# Reshaping a minibinder against a Flavobacterium TonB domain

The binder covered a patch on a TonB C-terminal domain-containing protein from Flavobacterium, made up of a helix, the loop after it and the exposed edge of a strand. The binder itself was an 84-residue miniprotein. All structures here were computed, and every change in binding was a prediction rather than a measurement.

Target sequence: MKRVLMLLMLVTYPAISQTMAQTDLSITKPDDERLYHTPEVDVKPELKNGMYTLSMFISKNFKMPDVQNKKVKLFVGFVVEPSGSITDIKFIYMTAKTIDESKPALSEEQKQYETDQLDTMKAESVRVLSQFTEVWKPAMKDGKAVRCQYNYPINFTLE

Starting binder sequence: GIEIEITFDIDFSAPDFDAQFEELERAFRRLIKEIARALERTDDPERRARLEELERQLMQEFPQIFLQVKRKAQRAKKRAQREQ

Modelled complex:
Amino acid sequence: MKRVLMLLMLVTYPAISQTMAQTDLSITKPDDERLYHTPEVDVKPELKNGMYTLSMFISKNFKMPDVQNKKVKLFVGFVVEPSGSITDIKFIYMTAKTIDESKPALSEEQKQYETDQLDTMKAESVRVLSQFTEVWKPAMKDGKAVRCQYNYPINFTLE
Amino acid sequence: GIEIEITFDIDFSAPDFDAQFEELERAFRRLIKEIARALERTDDPERRARLEELERQLMQEFPQIFLQVKRKAQRAKKRAQREQ
Repeated sequence: MKRVLMLLMLVTYPAISQTMAQTDLSITKPDDERLYHTPEVDVKPELKNGMYTLSMFISKNFKMPDVQNKKVKLFVGFVVEPSGSITDIKFIYMTAKTIDESKPALSEEQKQYETDQLDTMKAESVRVLSQFTEVWKPAMKDGKAVRCQYNYPINFTLE
Repeated sequence: GIEIEITFDIDFSAPDFDAQFEELERAFRRLIKEIARALERTDDPERRARLEELERQLMQEFPQIFLQVKRKAQRAKKRAQREQ
């Protein structure tokens, strides 16, 4: 038990050290502001410790809306910088589909509450990603680390 | 595919609710470590491929399982609070 907690703290420390490493960005300036998309790069951005770490971080930290009987697909986007940090975190879009159409229709008040609750997911996706500090391997183009847009899908089954 | 049933008794009324979630993740990490050890010991390419696929499926699925357990616990807590 104590060793597991210490391992989690050690993983967090590399993220804090990565913040310190980001102060070096002004010294090793990448080729300017060009933003690549994943089909344009030779090597796609990826997390050094695997995408499970992001998926699990979201699962632990995402504040769930009070919504039932919906399947939600949400896209949050960010730029993976040559340094391995992420910037420009923003909500892209979201869809929601009813899972079981045979259930009784919601009242107008319930529909408005559901809409309000689903809307909280937009800001929440940005908030959670802004707290994620694990280091990325940057995208590579012609042997150089480049800025790359990454659009990350999050699926929710709200039964 | 390979199906694994993970069964946990989550006591939504207990004050150590967050500790139960930590134990759920720890249990999953132990399972992944056991698969990794099995991969190191196997010389059979077919068994290795099955274990690798199992590991991949578990790593992909567990965050959703964890999220669903968390959601059910949070809803149960809110219902208990409204009844007080």

On the target, the helix presented Y52, S55, M56, S59 and K60, the loop offered M64 and V67, and the strand exposed backbone at N155 and T157. The binder's second helix made most of the contacts, with help from the first. Each mutant was compared with the baseline, the best design up to that point.

## 1. A38L and Q68K

This mutant was predicted to behave as a compromised binder. Binder A38 had no steady contact, while binder Q68 had hydrogen-bonded to the backbone of target T157. The mutant could not be placed reliably on the target, so neither mutation could be singled out, and neither was kept.

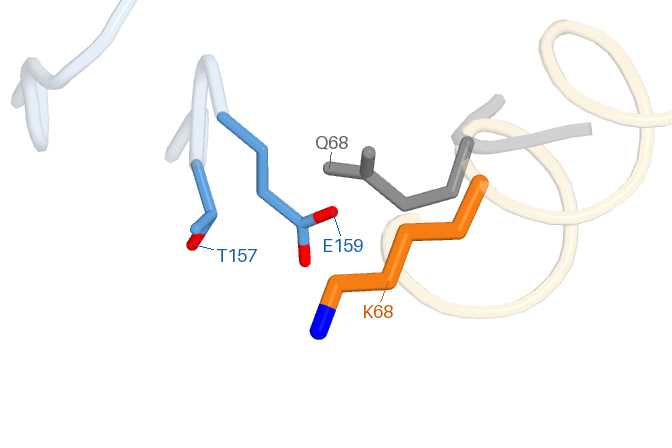
Q68K beside target T157 and E159, with the old side chain gray, the new one orange and target residues blue. Only one of the repeated predictions is pictured each time, with dashes for its possible hydrogen bonds; the text follows the consensus of the predictions, so the two can differ.

## 2. I6V

In the model, I6V appeared to leave the binder worse at binding the target. Binder I6 sat in a loop without lasting target contacts, and the mutant's placement was uncertain. The contacts did not explain the loss, and the baseline stood.

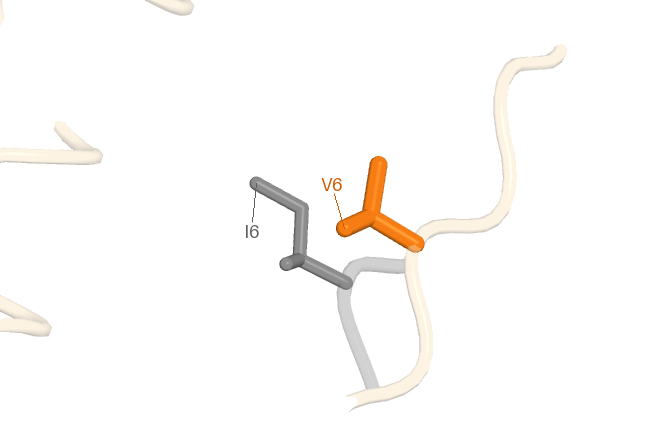
I6V laid onto the earlier pose, with no target residue near enough to draw.

## 3. P63F and R71I

With P63F and R71I, the predicted association seemed to improve. Binder P63 had rested on target Y52, S55 and M56. As the binder shifted, F63 reached target I58, S59 and I154, between helix and strand. Binder I71 kept the arginine's packing against target M64 and L158 but gave up its hydrogen bond to the V67 backbone. Both new side chains plausibly suited their nonpolar neighbours, though their contributions could not be separated. The pair entered the baseline.

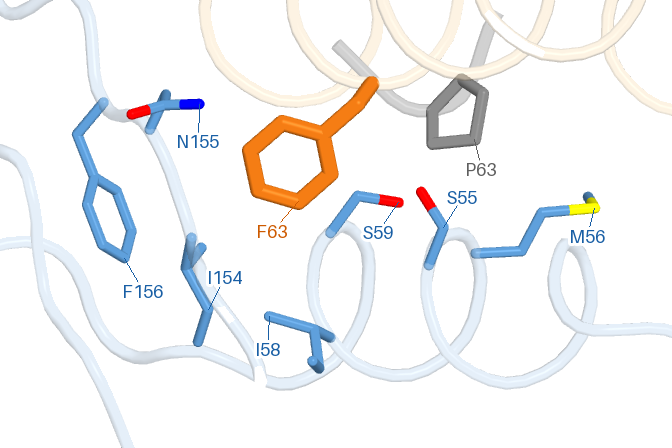
P63F among target S55, I58, S59 and I154.

## 4. F28A and I32Q

After F28A and I32Q, the binder showed a predicted gain in affinity. In the first helix, F28 had packed against target Y52 and M56, and I32 against Y52. A28 retained only Y52, which Q32 just grazed. Meanwhile binder F21 settled onto target M56 and S59, and binder F63 reached target Y152. Shedding bulk may have let the helices seat better. Both mutations were carried forward.

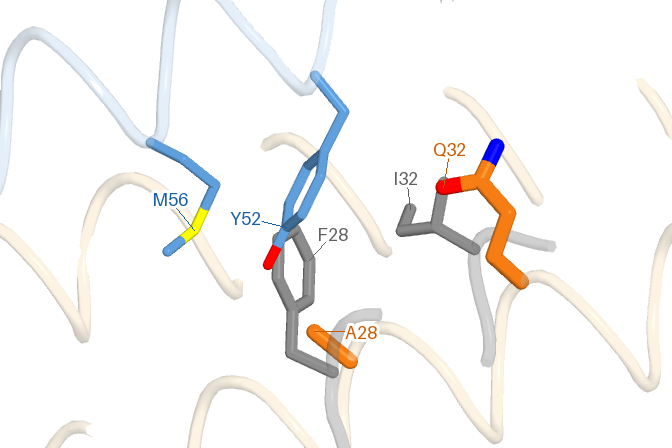
F28A and I32Q beside target Y52 and M56.

## 5. M59I and F66Y

The binder was changed by M59I and F66Y, and the computed consequence was impaired binding. Binder I59 added target M51 to its Y52 contact, and binder Y66 added target K60 to M56 and S59. However, the pose moved, and binder F21 lost target M56, S59 and K60. That loss perhaps outweighed the local gains. The baseline was unchanged.

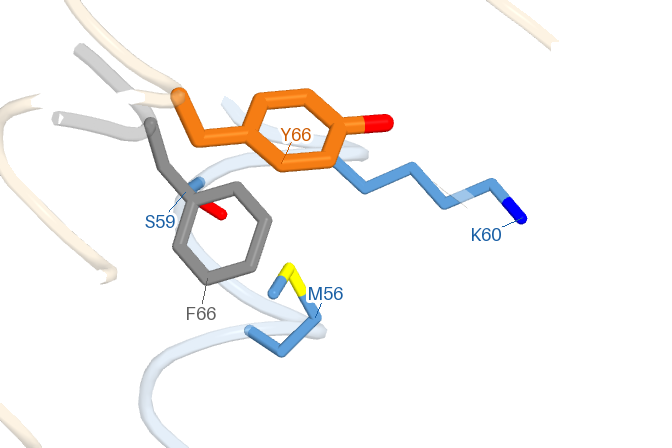
F66Y near target M56, S59 and K60, with the old binder laid onto the new pose.

## 6. F63H

Next to the baseline, the F63H mutant was predicted to bind far worse. Binder F63 had nestled among target S55, I58, Y152 and I154, but with histidine no dependable binding mode emerged. A smaller, more polar ring probably suited this largely hydrophobic pocket poorly. Phenylalanine stayed.

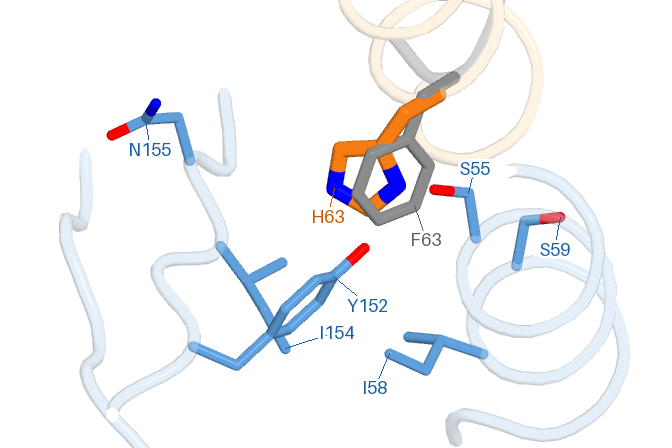
F63H laid onto the earlier pose, among target S55, I58, Y152 and I154.

## 7. L67N and R75E

This mutant behaved as a severely compromised binder in the prediction. Binder L67 had leaned on target S59, and binder R75 had hydrogen-bonded to the backbone of target V67 and E159. The new complex was too uncertain to read. Asparagine made a nonpolar contact polar, and glutamate cannot donate hydrogen bonds as arginine does, so either might have hurt. Both were dropped.

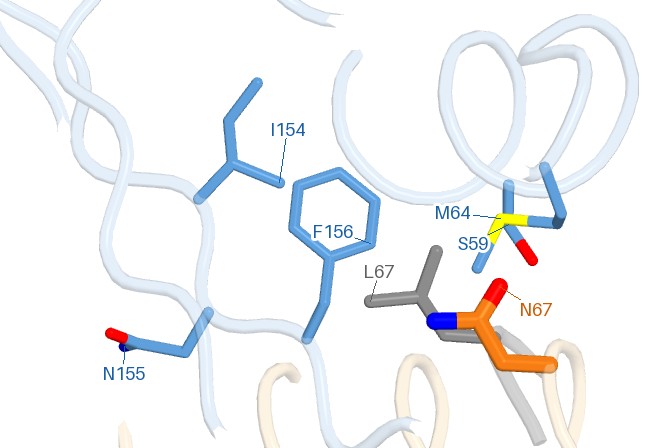
L67N near target S59, M64, I154 and F156.

## 8. Q64M and F66V

In the model, Q64M and F66V appeared to weaken binding. Binder Q64 had hydrogen-bonded to the backbone of target N155, whereas M64 only packed against target F156 and T157. Binder V66 traded target M56 for K60, and binder F21 slipped off target M56 and S59. Losing a polar partner for the strand edge was one possible cause. Neither mutation was retained.

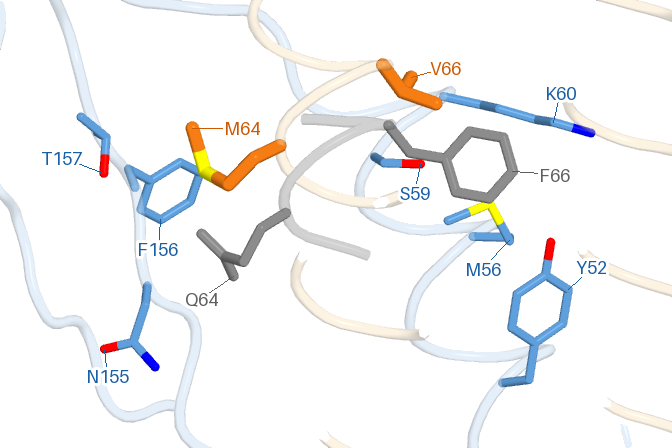
Q64M and F66V with target M56, S59, K60, N155, F156 and T157.

## 9. K78R

With K78R, the modelled association seemed to improve. Binder K78 had formed a salt bridge with target D66. Arginine instead lay against D66 and hydrogen-bonded to the backbone of target M64, while binder Q74 gained contact with target K63. Arginine's longer reach and broad hydrogen-bonding tip probably fitted this loop better. K78R joined the baseline.

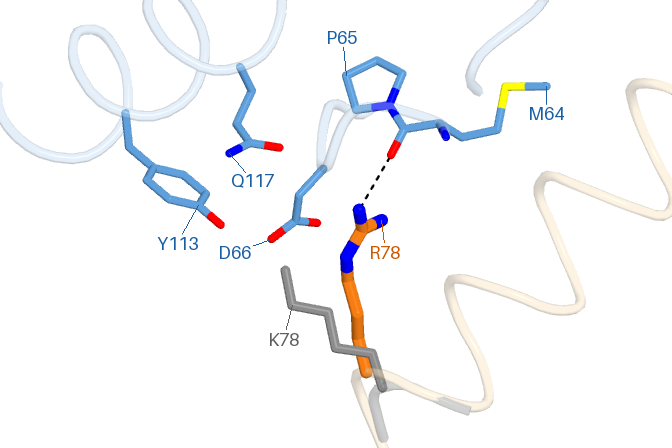
K78R beside target M64, P65 and D66.

## 10. Q32I and R75Y

After Q32I and R75Y, the binder showed a large predicted loss in affinity. Binder position 32 contacted target Y52 either way. Binder Y75 merely brushed target Q68, abandoning the arginine's bonds to the backbone of target V67 and E159, and binder F63 lost target Y152. The missing bonds were a plausible cause, though Q32I also reversed part of an earlier favorable pair. The baseline stood.

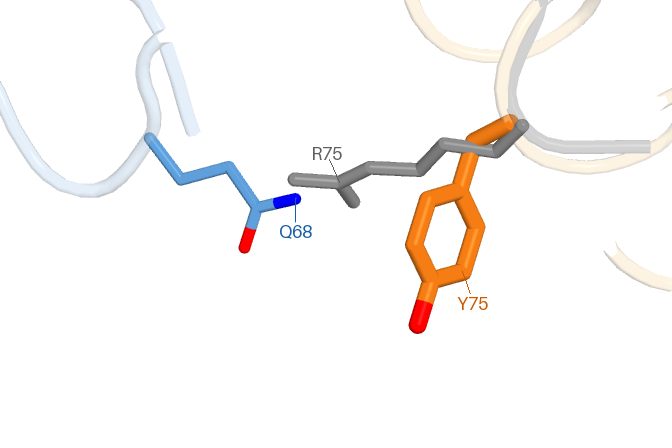
R75Y near target Q68, with the old binder laid onto the new pose.

## 11. F63I

The binder was changed by F63I, and what followed was a severe impairment of predicted binding. Isoleucine still touched target S55 and Y152 but lost I58, S59 and I154, and binder R78 lost its bond to the target M64 backbone. Hydrophobicity alone was apparently insufficient, and the pocket seemed to need the ring's size and shape. F63 was kept.

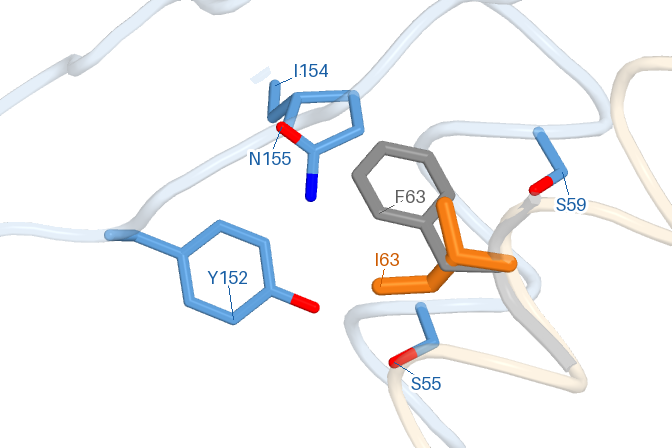
F63I near target S55, Y152 and I154, with the old binder laid onto the new pose.

## 12. L67Y and K70V

Next to the baseline, this mutant was expected to bind far worse. Binder L67 had contacted target S59, while binder K70 had bonded to the target K60 backbone and lain against M64. No convincing arrangement was found for the mutant. Tyrosine may have crowded the interface, or valine may have fallen short of the target. Both were discarded.

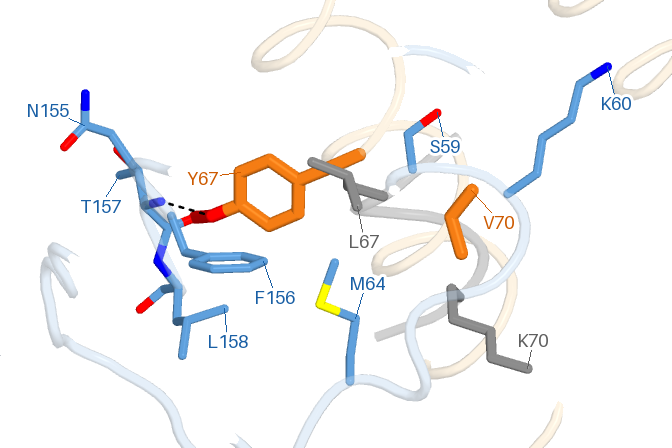
L67Y and K70V near target S59, K60, M64 and F156.

## 13. F63H

Made on the baseline that now carried R78, F63H again behaved as a badly compromised binder in the model. Phenylalanine had contacted target S55, I58, S59, Y152 and I154, and histidine left the binding mode unresolved. The added grip on the loop apparently could not offset a poorly filled pocket, so F63 remained.

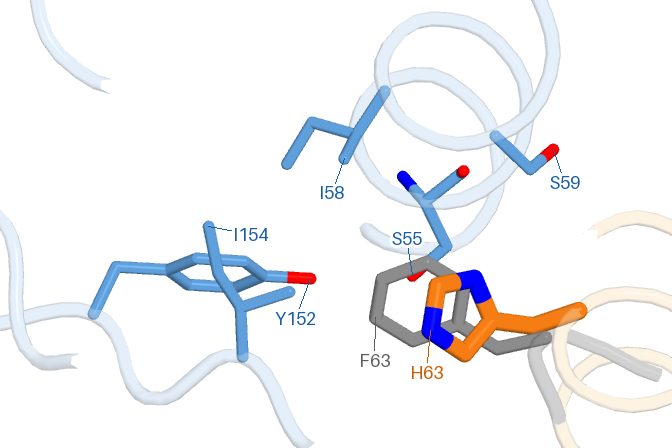
F63H among target S55, I58, S59, Y152 and I154.

## 14. L67F and R82F

In the model, L67F and R82F appeared to leave the binder much worse at binding. Binder F67 extended beyond target S59 to M64, I154 and F156, but binder F63 lost target Y152. Binder F82 gave up the arginine's faint contact with target D66. The new ring at 67 may have competed with F63 for room, although the pair did not isolate that effect. Neither was adopted.

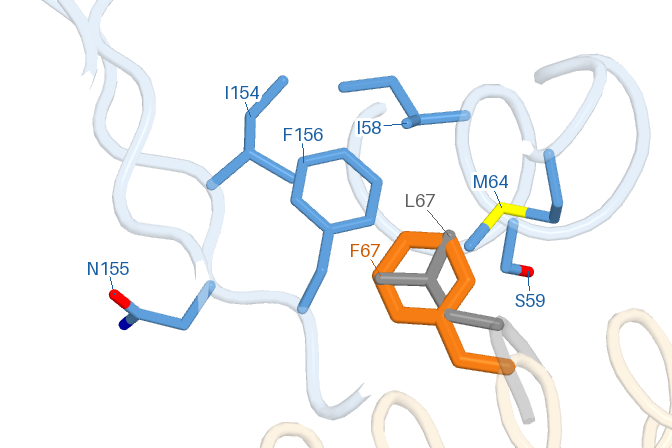
L67F among target S59, M64, I154 and F156, with the old binder laid onto the new pose.

## 15. Q68M and R78Q

With Q68M and R78Q, the predicted association seemed to deteriorate sharply. Binder Q68 had bonded to the target T157 backbone, and binder R78 had engaged target M64 and D66. Neither replacement held a steady contact, and binder Q74 also lost its bond to the target M64 backbone. The shorter, neutral glutamine at 78 probably loosened the hold on the loop. The baseline was retained.

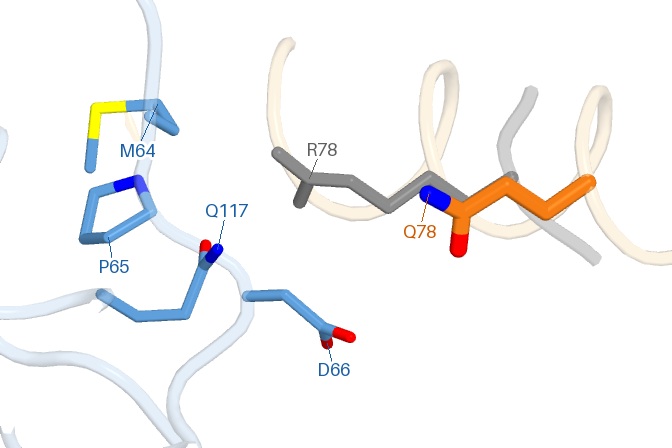
R78Q near target M64, P65 and D66.

## 16. I71T and Q74R

After I71T and Q74R, computed affinity fell far below the baseline. Binder I71 had covered target M64 and L158, which the smaller, polar threonine no longer contacted. Binder Q74 had touched target K63 and M64 and bonded to the M64 backbone, whereas arginine only skimmed M64. Together they likely released this part of the loop, and both were set aside.

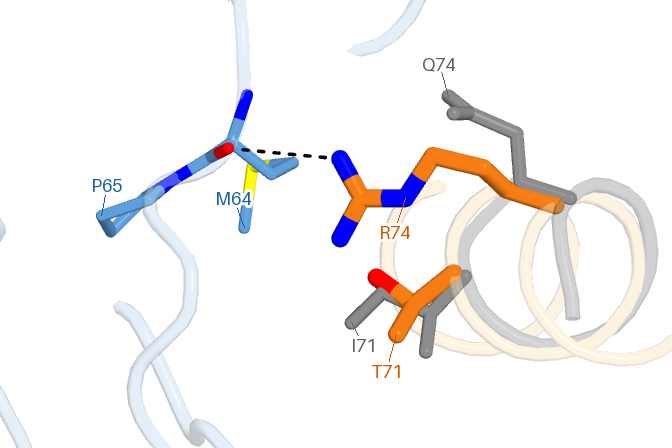
I71T and Q74R near target M64 and P65, with the old binder laid onto the new pose.

## 17. Q68M and K70M

The binder was changed by Q68M and K70M, with no net effect on predicted binding. Binder M68 again lacked the bond to target T157. Binder M70 lost the bond to the target K60 backbone but packed against S59 and K60. Elsewhere, binder Q74 bonded to the target F62 backbone and binder R82 paired with target D66, perhaps compensating. That Q68M was tolerated here pointed toward R78Q as the larger problem in mutant 15. The baseline did not change.

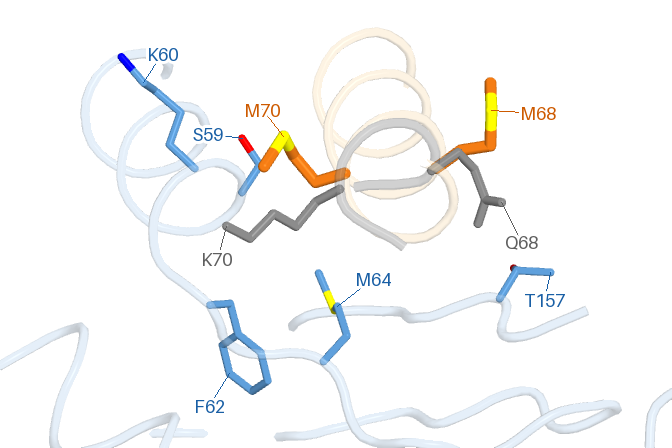
Q68M and K70M near target S59, K60, F62 and T157.

## 18. F21Y and F66A

Next to the baseline, this mutant was predicted to bind better. Binder F21 had touched target K60, while Y21 packed against both S59 and K60 and hydrogen-bonded to the S59 backbone. Binder A66 kept target M56 but released S59, and binder E25 lost its salt bridge to target K60. Alanine may have made room for the tyrosine, though neither was tested alone. Both were kept.

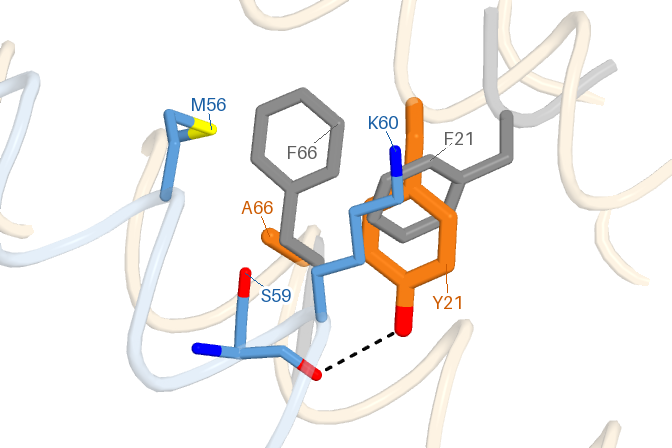
F21Y and F66A beside target M56, S59 and K60.

## The resulting design and what the target favored

Mutant 18 was the best overall. It carried F21Y, F28A, I32Q, P63F, F66A, R71I and K78R, had a confidently modelled interface, and was predicted to bind far better than the starting design.

Final binder sequence: GIEIEITFDIDFSAPDFDAQYEELERAARRLQKEIARALERTDDPERRARLEELERQLMQEFFQIALQVKIKAQRAKRRAQREQ

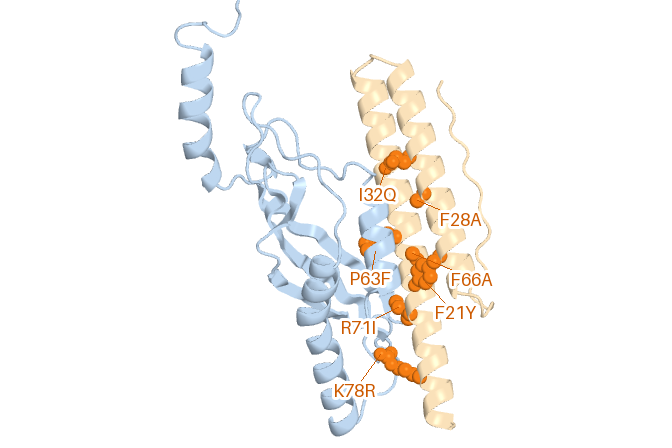
The final complex, with the target pale blue, the binder pale orange and side chains that differ from the start as orange spheres.

The predictions most clearly favored phenylalanine at binder position 63, filling the pocket lined by target I58, Y152 and I154, and arginine at 78, engaging the loop around target M64 and D66. Single mutations supported both.

The remaining preferences were less certain, because they came from paired mutations. The predictions favored moderate aliphatic side chains at binder 67 and 71, against target S59, F156, M64 and L158. They also favored hydrogen-bonding partners for exposed target backbone: binder Q64 for N155, Q74 for M64, and R75 for V67 and E159. Along the target helix, they favored tyrosine at binder 21, alanine at 28 and 66, and glutamine at 32. Binder 68 and 70 tolerated methionine together.

The predictions argued against histidine or isoleucine at 63, aromatic or polar replacements at 67, and giving up the arginines at 75 and 78. Added bulk was no guarantee of a gain, and appeared to help only where it fitted without dislodging neighbouring contacts.